Client: Which surface does this minibinder cover? The target is a CVNH domain-containing protein from leotiomyceta.

Target sequence: MKSTLIYGVSLLSLLPTTFADFHINNVYNSVVTSGSSQQHWTSYVACPSNYWNCKCMANNDRAGHLVDGDLGSSFFSIEAGFCGMEKMNFYQDGGEYKIYIDGGDGSEVGTCYQNNESKECAIFGGSAYTGGGMVCITYACNP

Starting binder: QEYPYFELDDPKDRKKAIEFLQRIFEQRAKQGDERFKKILKEFQEEYGKLDKKSIVAYFFLLQ

Predicted complex (target, then binder):
Amino acid sequence: MKSTLIYGVSLLSLLPTTFADFHINNVYNSVVTSGSSQQHWTSYVACPSNYWNCKCMANNDRAGHLVDGDLGSSFFSIEAGFCGMEKMNFYQDGGEYKIYIDGGDGSEVGTCYQNNESKECAIFGGSAYTGGGMVCITYACNP
Amino acid sequence: QEYPYFELDDPKDRKKAIEFLQRIFEQRAKQGDERFKKILKEFQEEYGKLDKKSIVAYFFLLQ
Repeated sequence: MKSTLIYGVSLLSLLPTTFADFHINNVYNSVVTSGSSQQHWTSYVACPSNYWNCKCMANNDRAGHLVDGDLGSSFFSIEAGFCGMEKMNFYQDGGEYKIYIDGGDGSEVGTCYQNNESKECAIFGGSAYTGGGMVCITYACNP
Repeated sequence: QEYPYFELDDPKDRKKAIEFLQRIFEQRAKQGDERFKKILKEFQEEYGKLDKKSIVAYFFLLQ
């Protein structure tokens, strides 16, 4: 639901296709360190939907990171710089989140929806896995 | 040394991950590492039958 299908090719120039979106995933990381010890951690990683791949999810390439809360909290933020945006604030609304620009005019700039799409990444000495998260439609993200 | 990241849900990338593992195991076994000689033998016996969980397990052995 990240774009509007327009009728006919001749109308494409009249309707801007500047919609952008991103995924936010709960990522389970596991890595073997020297001495055969394993380290495990969970991170909440935002990735542009056109770059939702293992370089972003597992290596933070073009990634955003949640601060001031987690998926499941009533509130969280993503720091400025992700998607070319200012800091974004996310307020829980039922099973969704409403998105606002920190310090903005108070207008809603997007909504996040539940998404259970999974991805598994093999990395040197370990793996990164997500079983789901959110997909956010914002119209202001310029990846 | 920059190591690749493999998307195991993509069959094409999964194949690349398997080929990467084989290259590393062969290199380490050739260098005389007895542990990796055993690992290479097991890996070769499973070649073509590896699922995502098995591939991940082999990636853990690279450390």

Consultant: Mainly the target's strand, turn and strand from K119 to S127, flanked by C54 and N59 on one side and S30, V32 and Q38 on the other. The binder meets it chiefly with its N-terminal loop and third helix. All structures and binding changes here are computed, not measured. Each step modifies the template, the best design so far.

Client: The binder's last residue, Q63, rests against the target's V32 and G125. Is Q63N tighter, looser or the same?

Consultant: Tighter, by prediction. N63 keeps both contacts, adds F124 and hydrogen-bonds to V32's backbone, probably because the shorter side chain positions its amide better. Q63N joins the template.

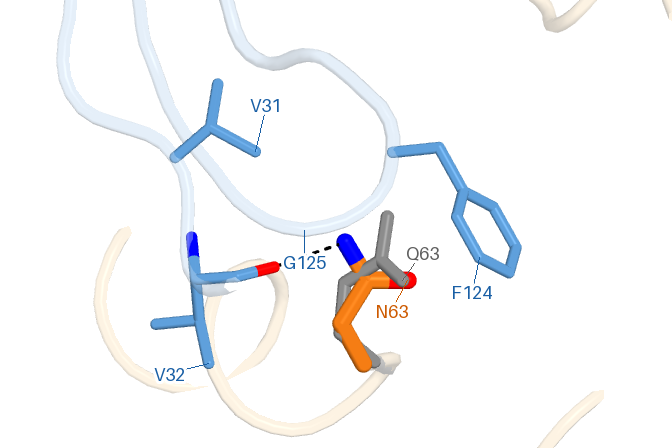
Q63N near the target's V32, F124 and G125, with the old side chain gray, the new orange and target residues blue. In every panel, a dashed line is a polar contact in that particular model; the text counts only contacts that most of the models share.

Client: Loop residue D9 hydrogen-bonds to the target's E120 backbone. What happens with D9S?

Consultant: Predicted binding decreases. S9 makes no lasting contact; serine is probably too short to reach.

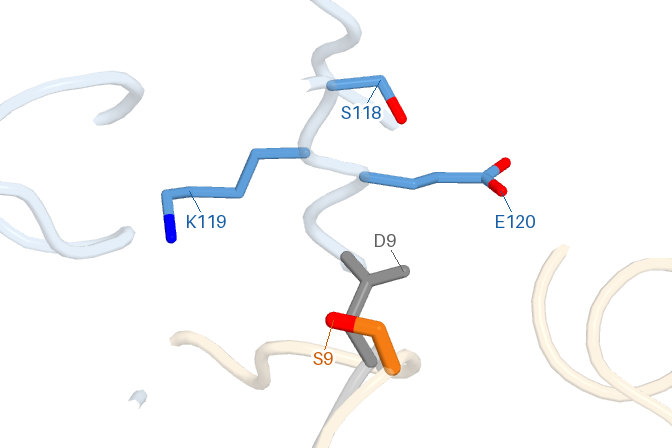
D9S beside the target's S118, K119 and E120.

Client: F60, in helix 3, lies against the target's S30, V32 and G126. Does F60K help or hurt?

Consultant: It helps in the model. K60 retains those contacts and hydrogen-bonds to S30. A carbon chain with a polar tip seems to suit this partly polar patch. F60K is carried forward.

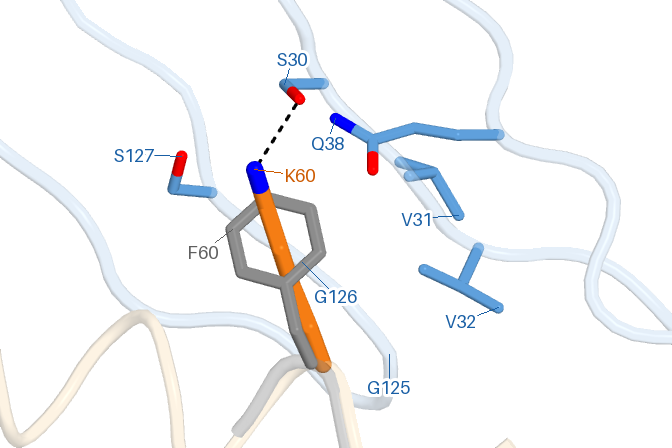
F60K among the target's S30, V32, Q38 and G126.

Client: Q44, in helix 2, has no steady target contact. Would Q44R hold more firmly?

Consultant: No, about as firmly, by prediction. Arginine finds no partner either, so Q44 stays.

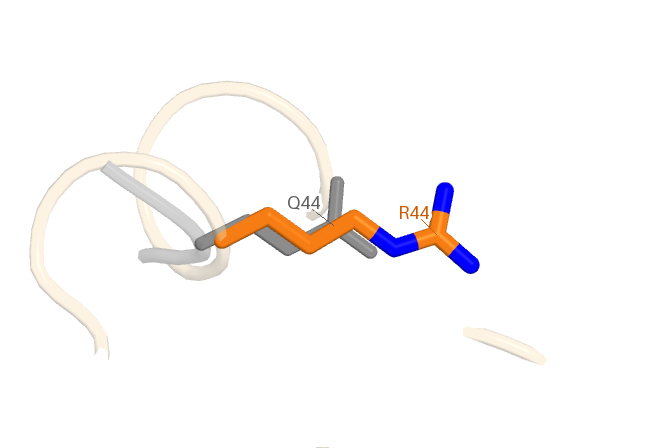
Q44R, with no target residue close enough to draw.

Client: Y5 touches the target's C54, A58, N59 and I123, hydrogen-bonding to N59. D9 bonds to E120, and F59 touches A122 and I123 while pairing backbones with G125. Will Y5L, D9N and F59M together bind worse?

Consultant: No, about equally in the model. L5 trades A58 for K55 and loses its hydrogen bond, N9 bonds to the backbones of both S118 and E120, and M59 preserves phenylalanine's contacts. Gains and losses may cancel; the template stands.

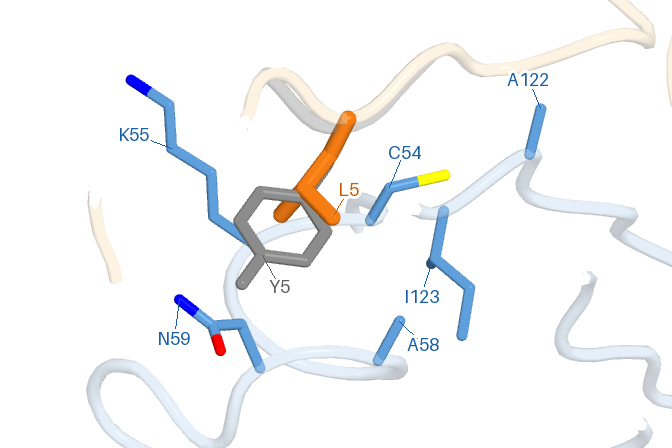
Y5L near the target's C54, K55, N59 and I123.

Client: V56, in helix 3, touches the target's S127. Your verdict on V56I?

Consultant: The same predicted binding. The larger I56 also reaches E120, and the binder's K52 forms a salt bridge with E120, but these bring no clear gain. Valine stays.

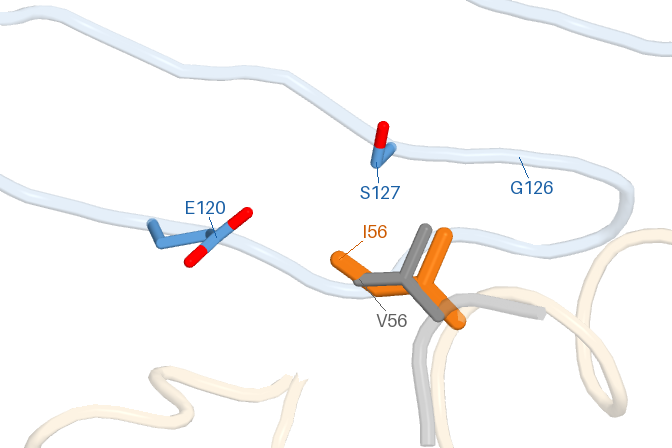
V56I beside the target's E120 and S127.

Client: E7 touches the target's C54 and salt-bridges K119. L8 pairs backbones with E120 and touches A122, while L62 contacts F124. What do E7K, L8M and L62I do?

Consultant: Predicted binding falls sharply, and the binder cannot be placed reliably. Lysine facing the target's K119 could turn attraction into repulsion, but no substitution is isolated.

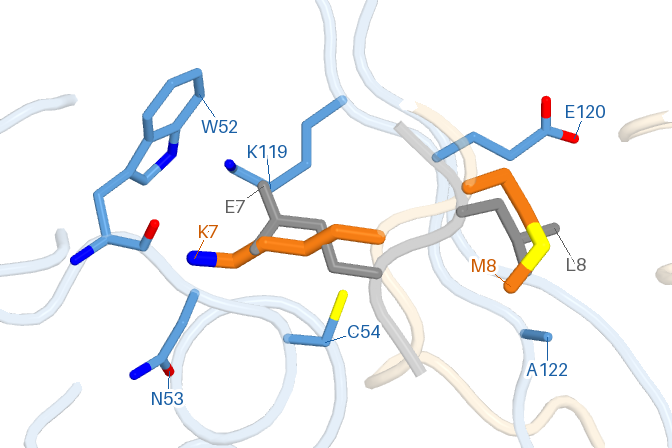
E7K and L8M laid onto the template's pose, near the target's C54, K119, E120 and A122.

Client: Y5 bonds to the target's N59, E7 pairs with K119, and R28 in helix 1 grazes F124. Do Y5L, E7T and R28Y help or hurt?

Consultant: They hurt greatly in the model, leaving the binding geometry uncertain. Y5L was tolerated in another combination, so suspicion falls on the lost acid or the new tyrosine.

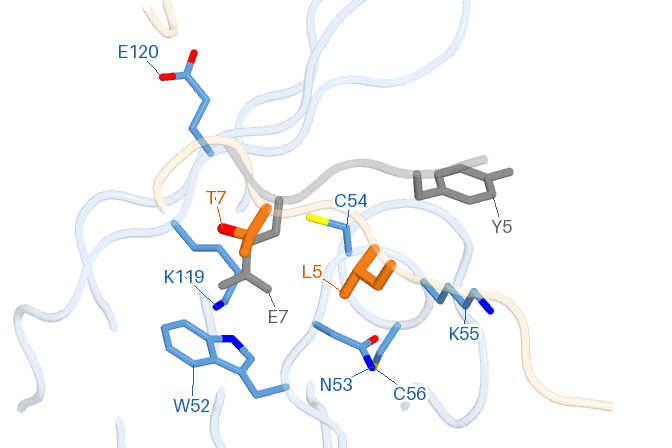
Y5L and E7T laid onto the template's pose, near the target's C54, K55 and K119.

Client: E7 and D9 engage the target's K119 and E120, and K52 only brushes E120. Would E7N, D9E and K52M hold more firmly?

Consultant: No, far less firmly by prediction, with no dependable placement. Asparagine cannot form E7's salt bridge, though the other substitutions may contribute.

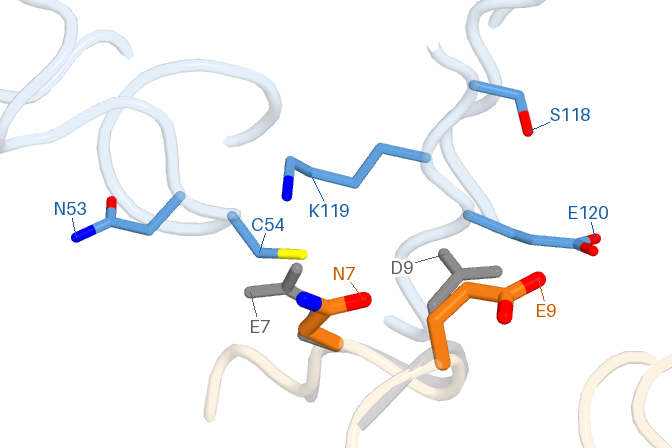
E7N and D9E laid onto the template's pose, near the target's S118, K119 and E120.

Client: L8 pairs with the target's E120 backbone and leans on A122. Will L8Y alone bind worse?

Consultant: Yes, far worse in the model, which finds no convincing arrangement. Tyrosine's shape may disturb the close backbone pairing.

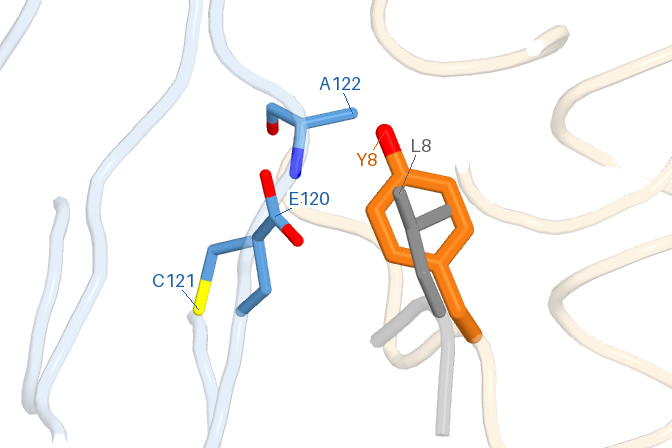
L8Y beside the target's E120, C121 and A122.

Client: Y3 touches the target's F124, F59 covers A122 and I123, and K60 bonds to S30. Are Y3I, F59S and K60N tighter, looser or the same?

Consultant: Much looser by prediction, and the pose is uncertain. Serine would strip away nonpolar bulk that methionine preserved, a plausible but unseparated cause.

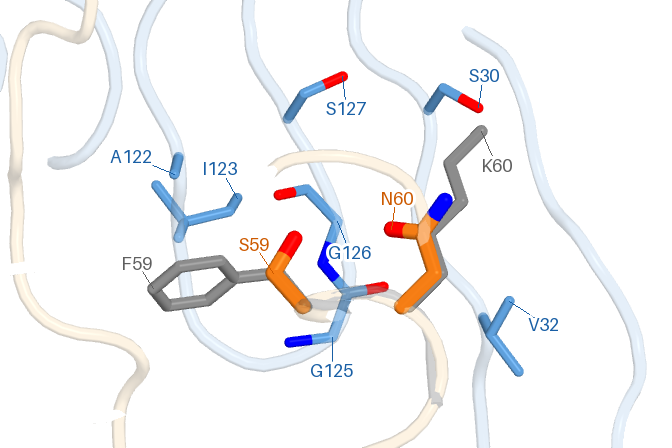
K60N and F59S laid onto the template's pose, near the target's S30, V32, A122 and I123.

Client: Back to L8, against the target's E120 and A122. What happens with L8I?

Consultant: Predicted binding drops steeply, without a trustworthy pose. Isoleucine matches leucine's size but branches nearer the backbone. Taken with tyrosine, this suggests the site needs a particular shape.

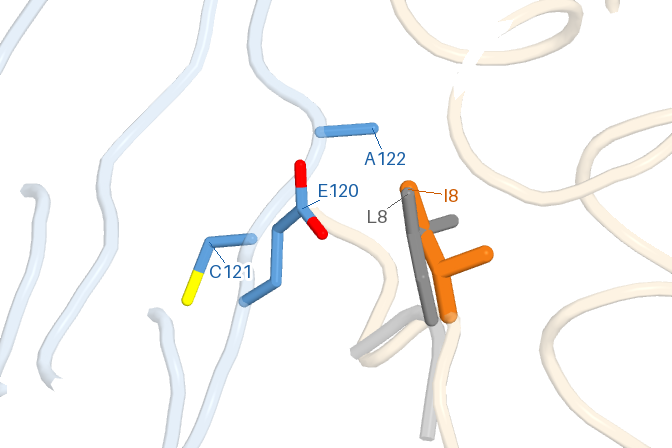
L8I beside the target's E120, C121 and A122.

Client: E7 meets the target's C54 and K119. Does E7W alone help or hurt?

Consultant: It hurts severely in the model, and no reliable complex emerges. Losing the salt bridge is a likely cause, although tryptophan's bulk could also interfere.

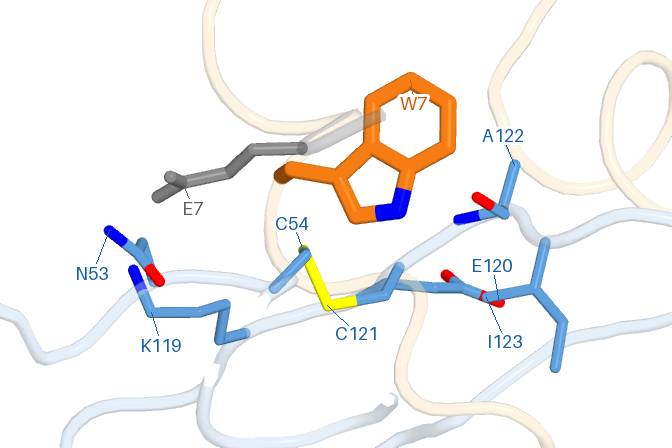
E7W laid onto the template's pose, near the target's C54 and K119.

Client: P4 skims the target's A122, F6 pairs backbones with it, and K60 bonds to S30. Would P4D, F6A and K60R hold more firmly?

Consultant: No, predicted binding is far weaker and the placement unclear. Removing proline and phenylalanine might loosen the binder's loop, but arginine cannot be judged separately.

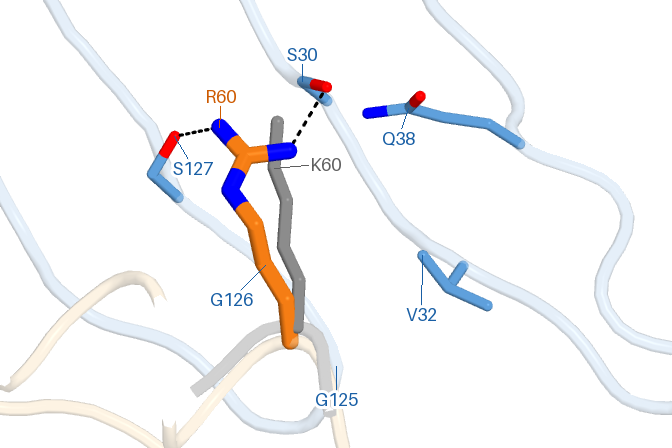
K60R near the target's S30, V32 and Q38.

Client: V56 rests on the target's S127. Will V56G bind worse?

Consultant: Yes, worse by prediction. G56 merely grazes G126, while the binder's F59 loses I123 and K60 loses G126. Valine or isoleucine probably helps seat the helix, whereas glycine leaves a gap and adds flexibility.

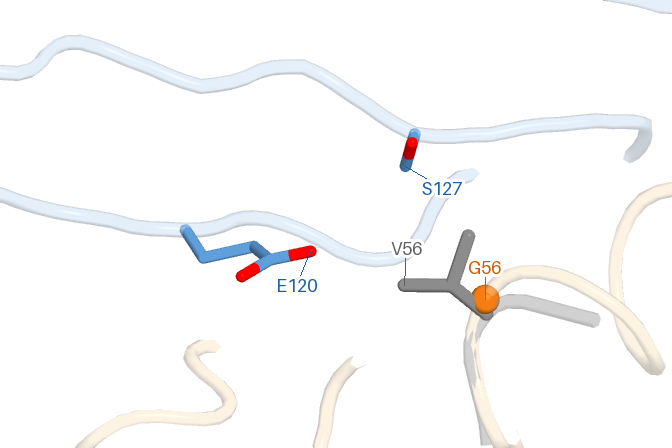
V56G beside the target's E120 and S127.

Client: Y3 touches the target's F124, Y5 spans C54, A58, N59 and I123, and V56 meets S127. Your verdict on Y3D, Y5S and V56I?

Consultant: Tighter in the model. D3 leaves F124 and makes a backbone hydrogen bond to N59. S5 still touches C54 and bonds to N59. I56 adds E120, the binder's K52 salt-bridges E120, and K60 reaches Q38. V56I alone changed little, so small polar residues near N59 may matter, but individual credit is unclear. All three enter the template.

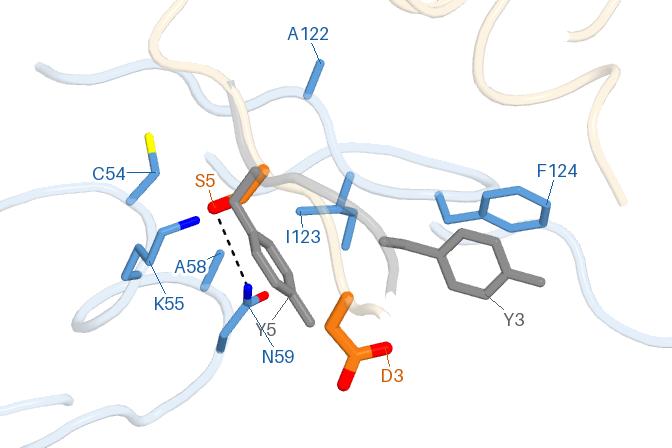
Y5S and Y3D near the target's C54, N59 and F124.

Client: F20, in helix 1, sits against the target's F124. What happens with F20V?

Consultant: Predicted binding decreases greatly. V20 makes no steady contact, and the binder's K60 loses Q38. Valine is probably too small to cover F124's ring and may also weaken the binder's core.

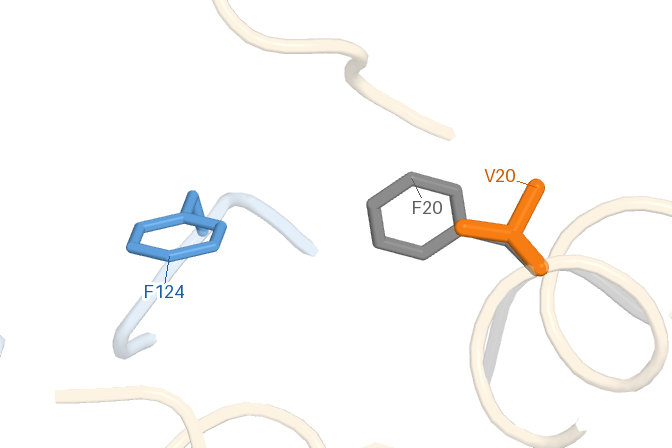
F20V beside the target's F124.

Client: E7 still touches the target's C54 and salt-bridges K119. Does E7D help or hurt?

Consultant: Neither, by prediction. D7 keeps both interactions, although K60 loses Q38. Negative charge appears to matter more than length here. E7 stays.

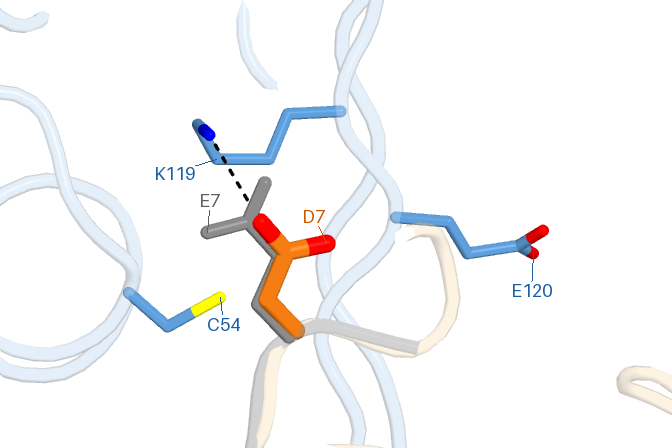
E7D beside the target's C54, K119 and E120.

Client: The binder's K38, in helix 2, has no lasting target contact. Would K38R hold more firmly?

Consultant: No, about as firmly in the model. Arginine keeps the charge and also stays clear of the target. The template is unchanged.

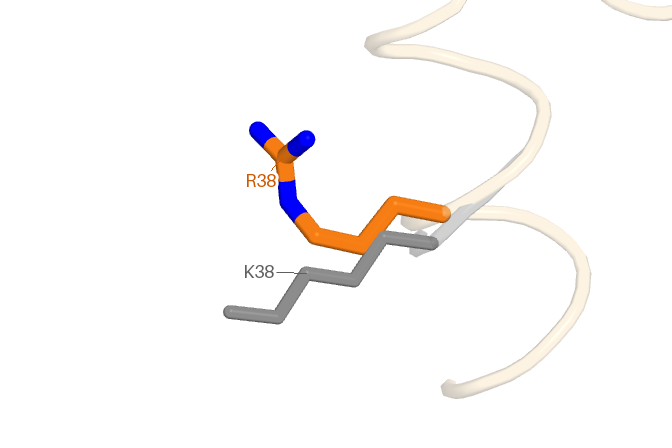
K38R, with no target residue close enough to draw.

Client: Which design comes out best?

Consultant: The one carrying Y3D, Y5S, V56I, F60K and Q63N, with a confidently modelled interface and far better predicted binding than the start.

Final binder: QEDPSFELDDPKDRKKAIEFLQRIFEQRAKQGDERFKKILKEFQEEYGKLDKKSIIAYFKLLN

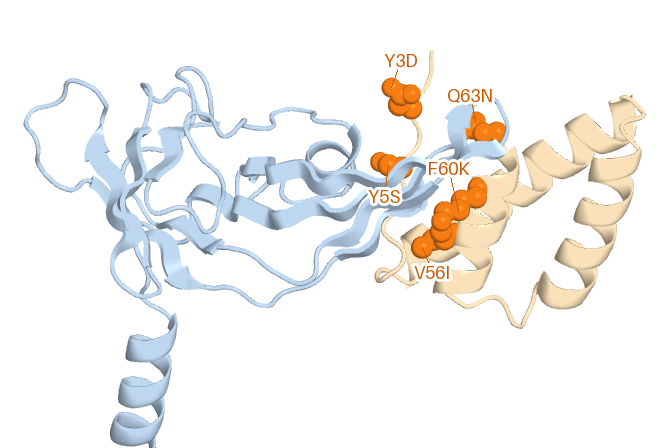
The final complex, with the target pale blue, the binder pale orange and side chains that differ from the start as orange spheres.

Client: So what does this target want from a binder?

Consultant: The predictions favor backbone pairing from binder positions 6, 8 and 59 to the target's A122, E120 and G125. Around that, they favor an acid at 7 facing K119, leucine at 8, and aspartate or perhaps asparagine at 9. The binder's F20 and L62 cover F124, with a sizeable nonpolar residue at 59 and valine or isoleucine at 56. At the edges, K60 and N63 add hydrogen bonds around the target's S30 and V32, while D3 and S5, favored together with I56, engage N59.

They argue against removing the acid at 7, putting tyrosine or isoleucine at 8, or shrinking to serine at 9, valine at 20 or glycine at 56. Arginine at 38 or 44, away from the interface, offers no predicted gain.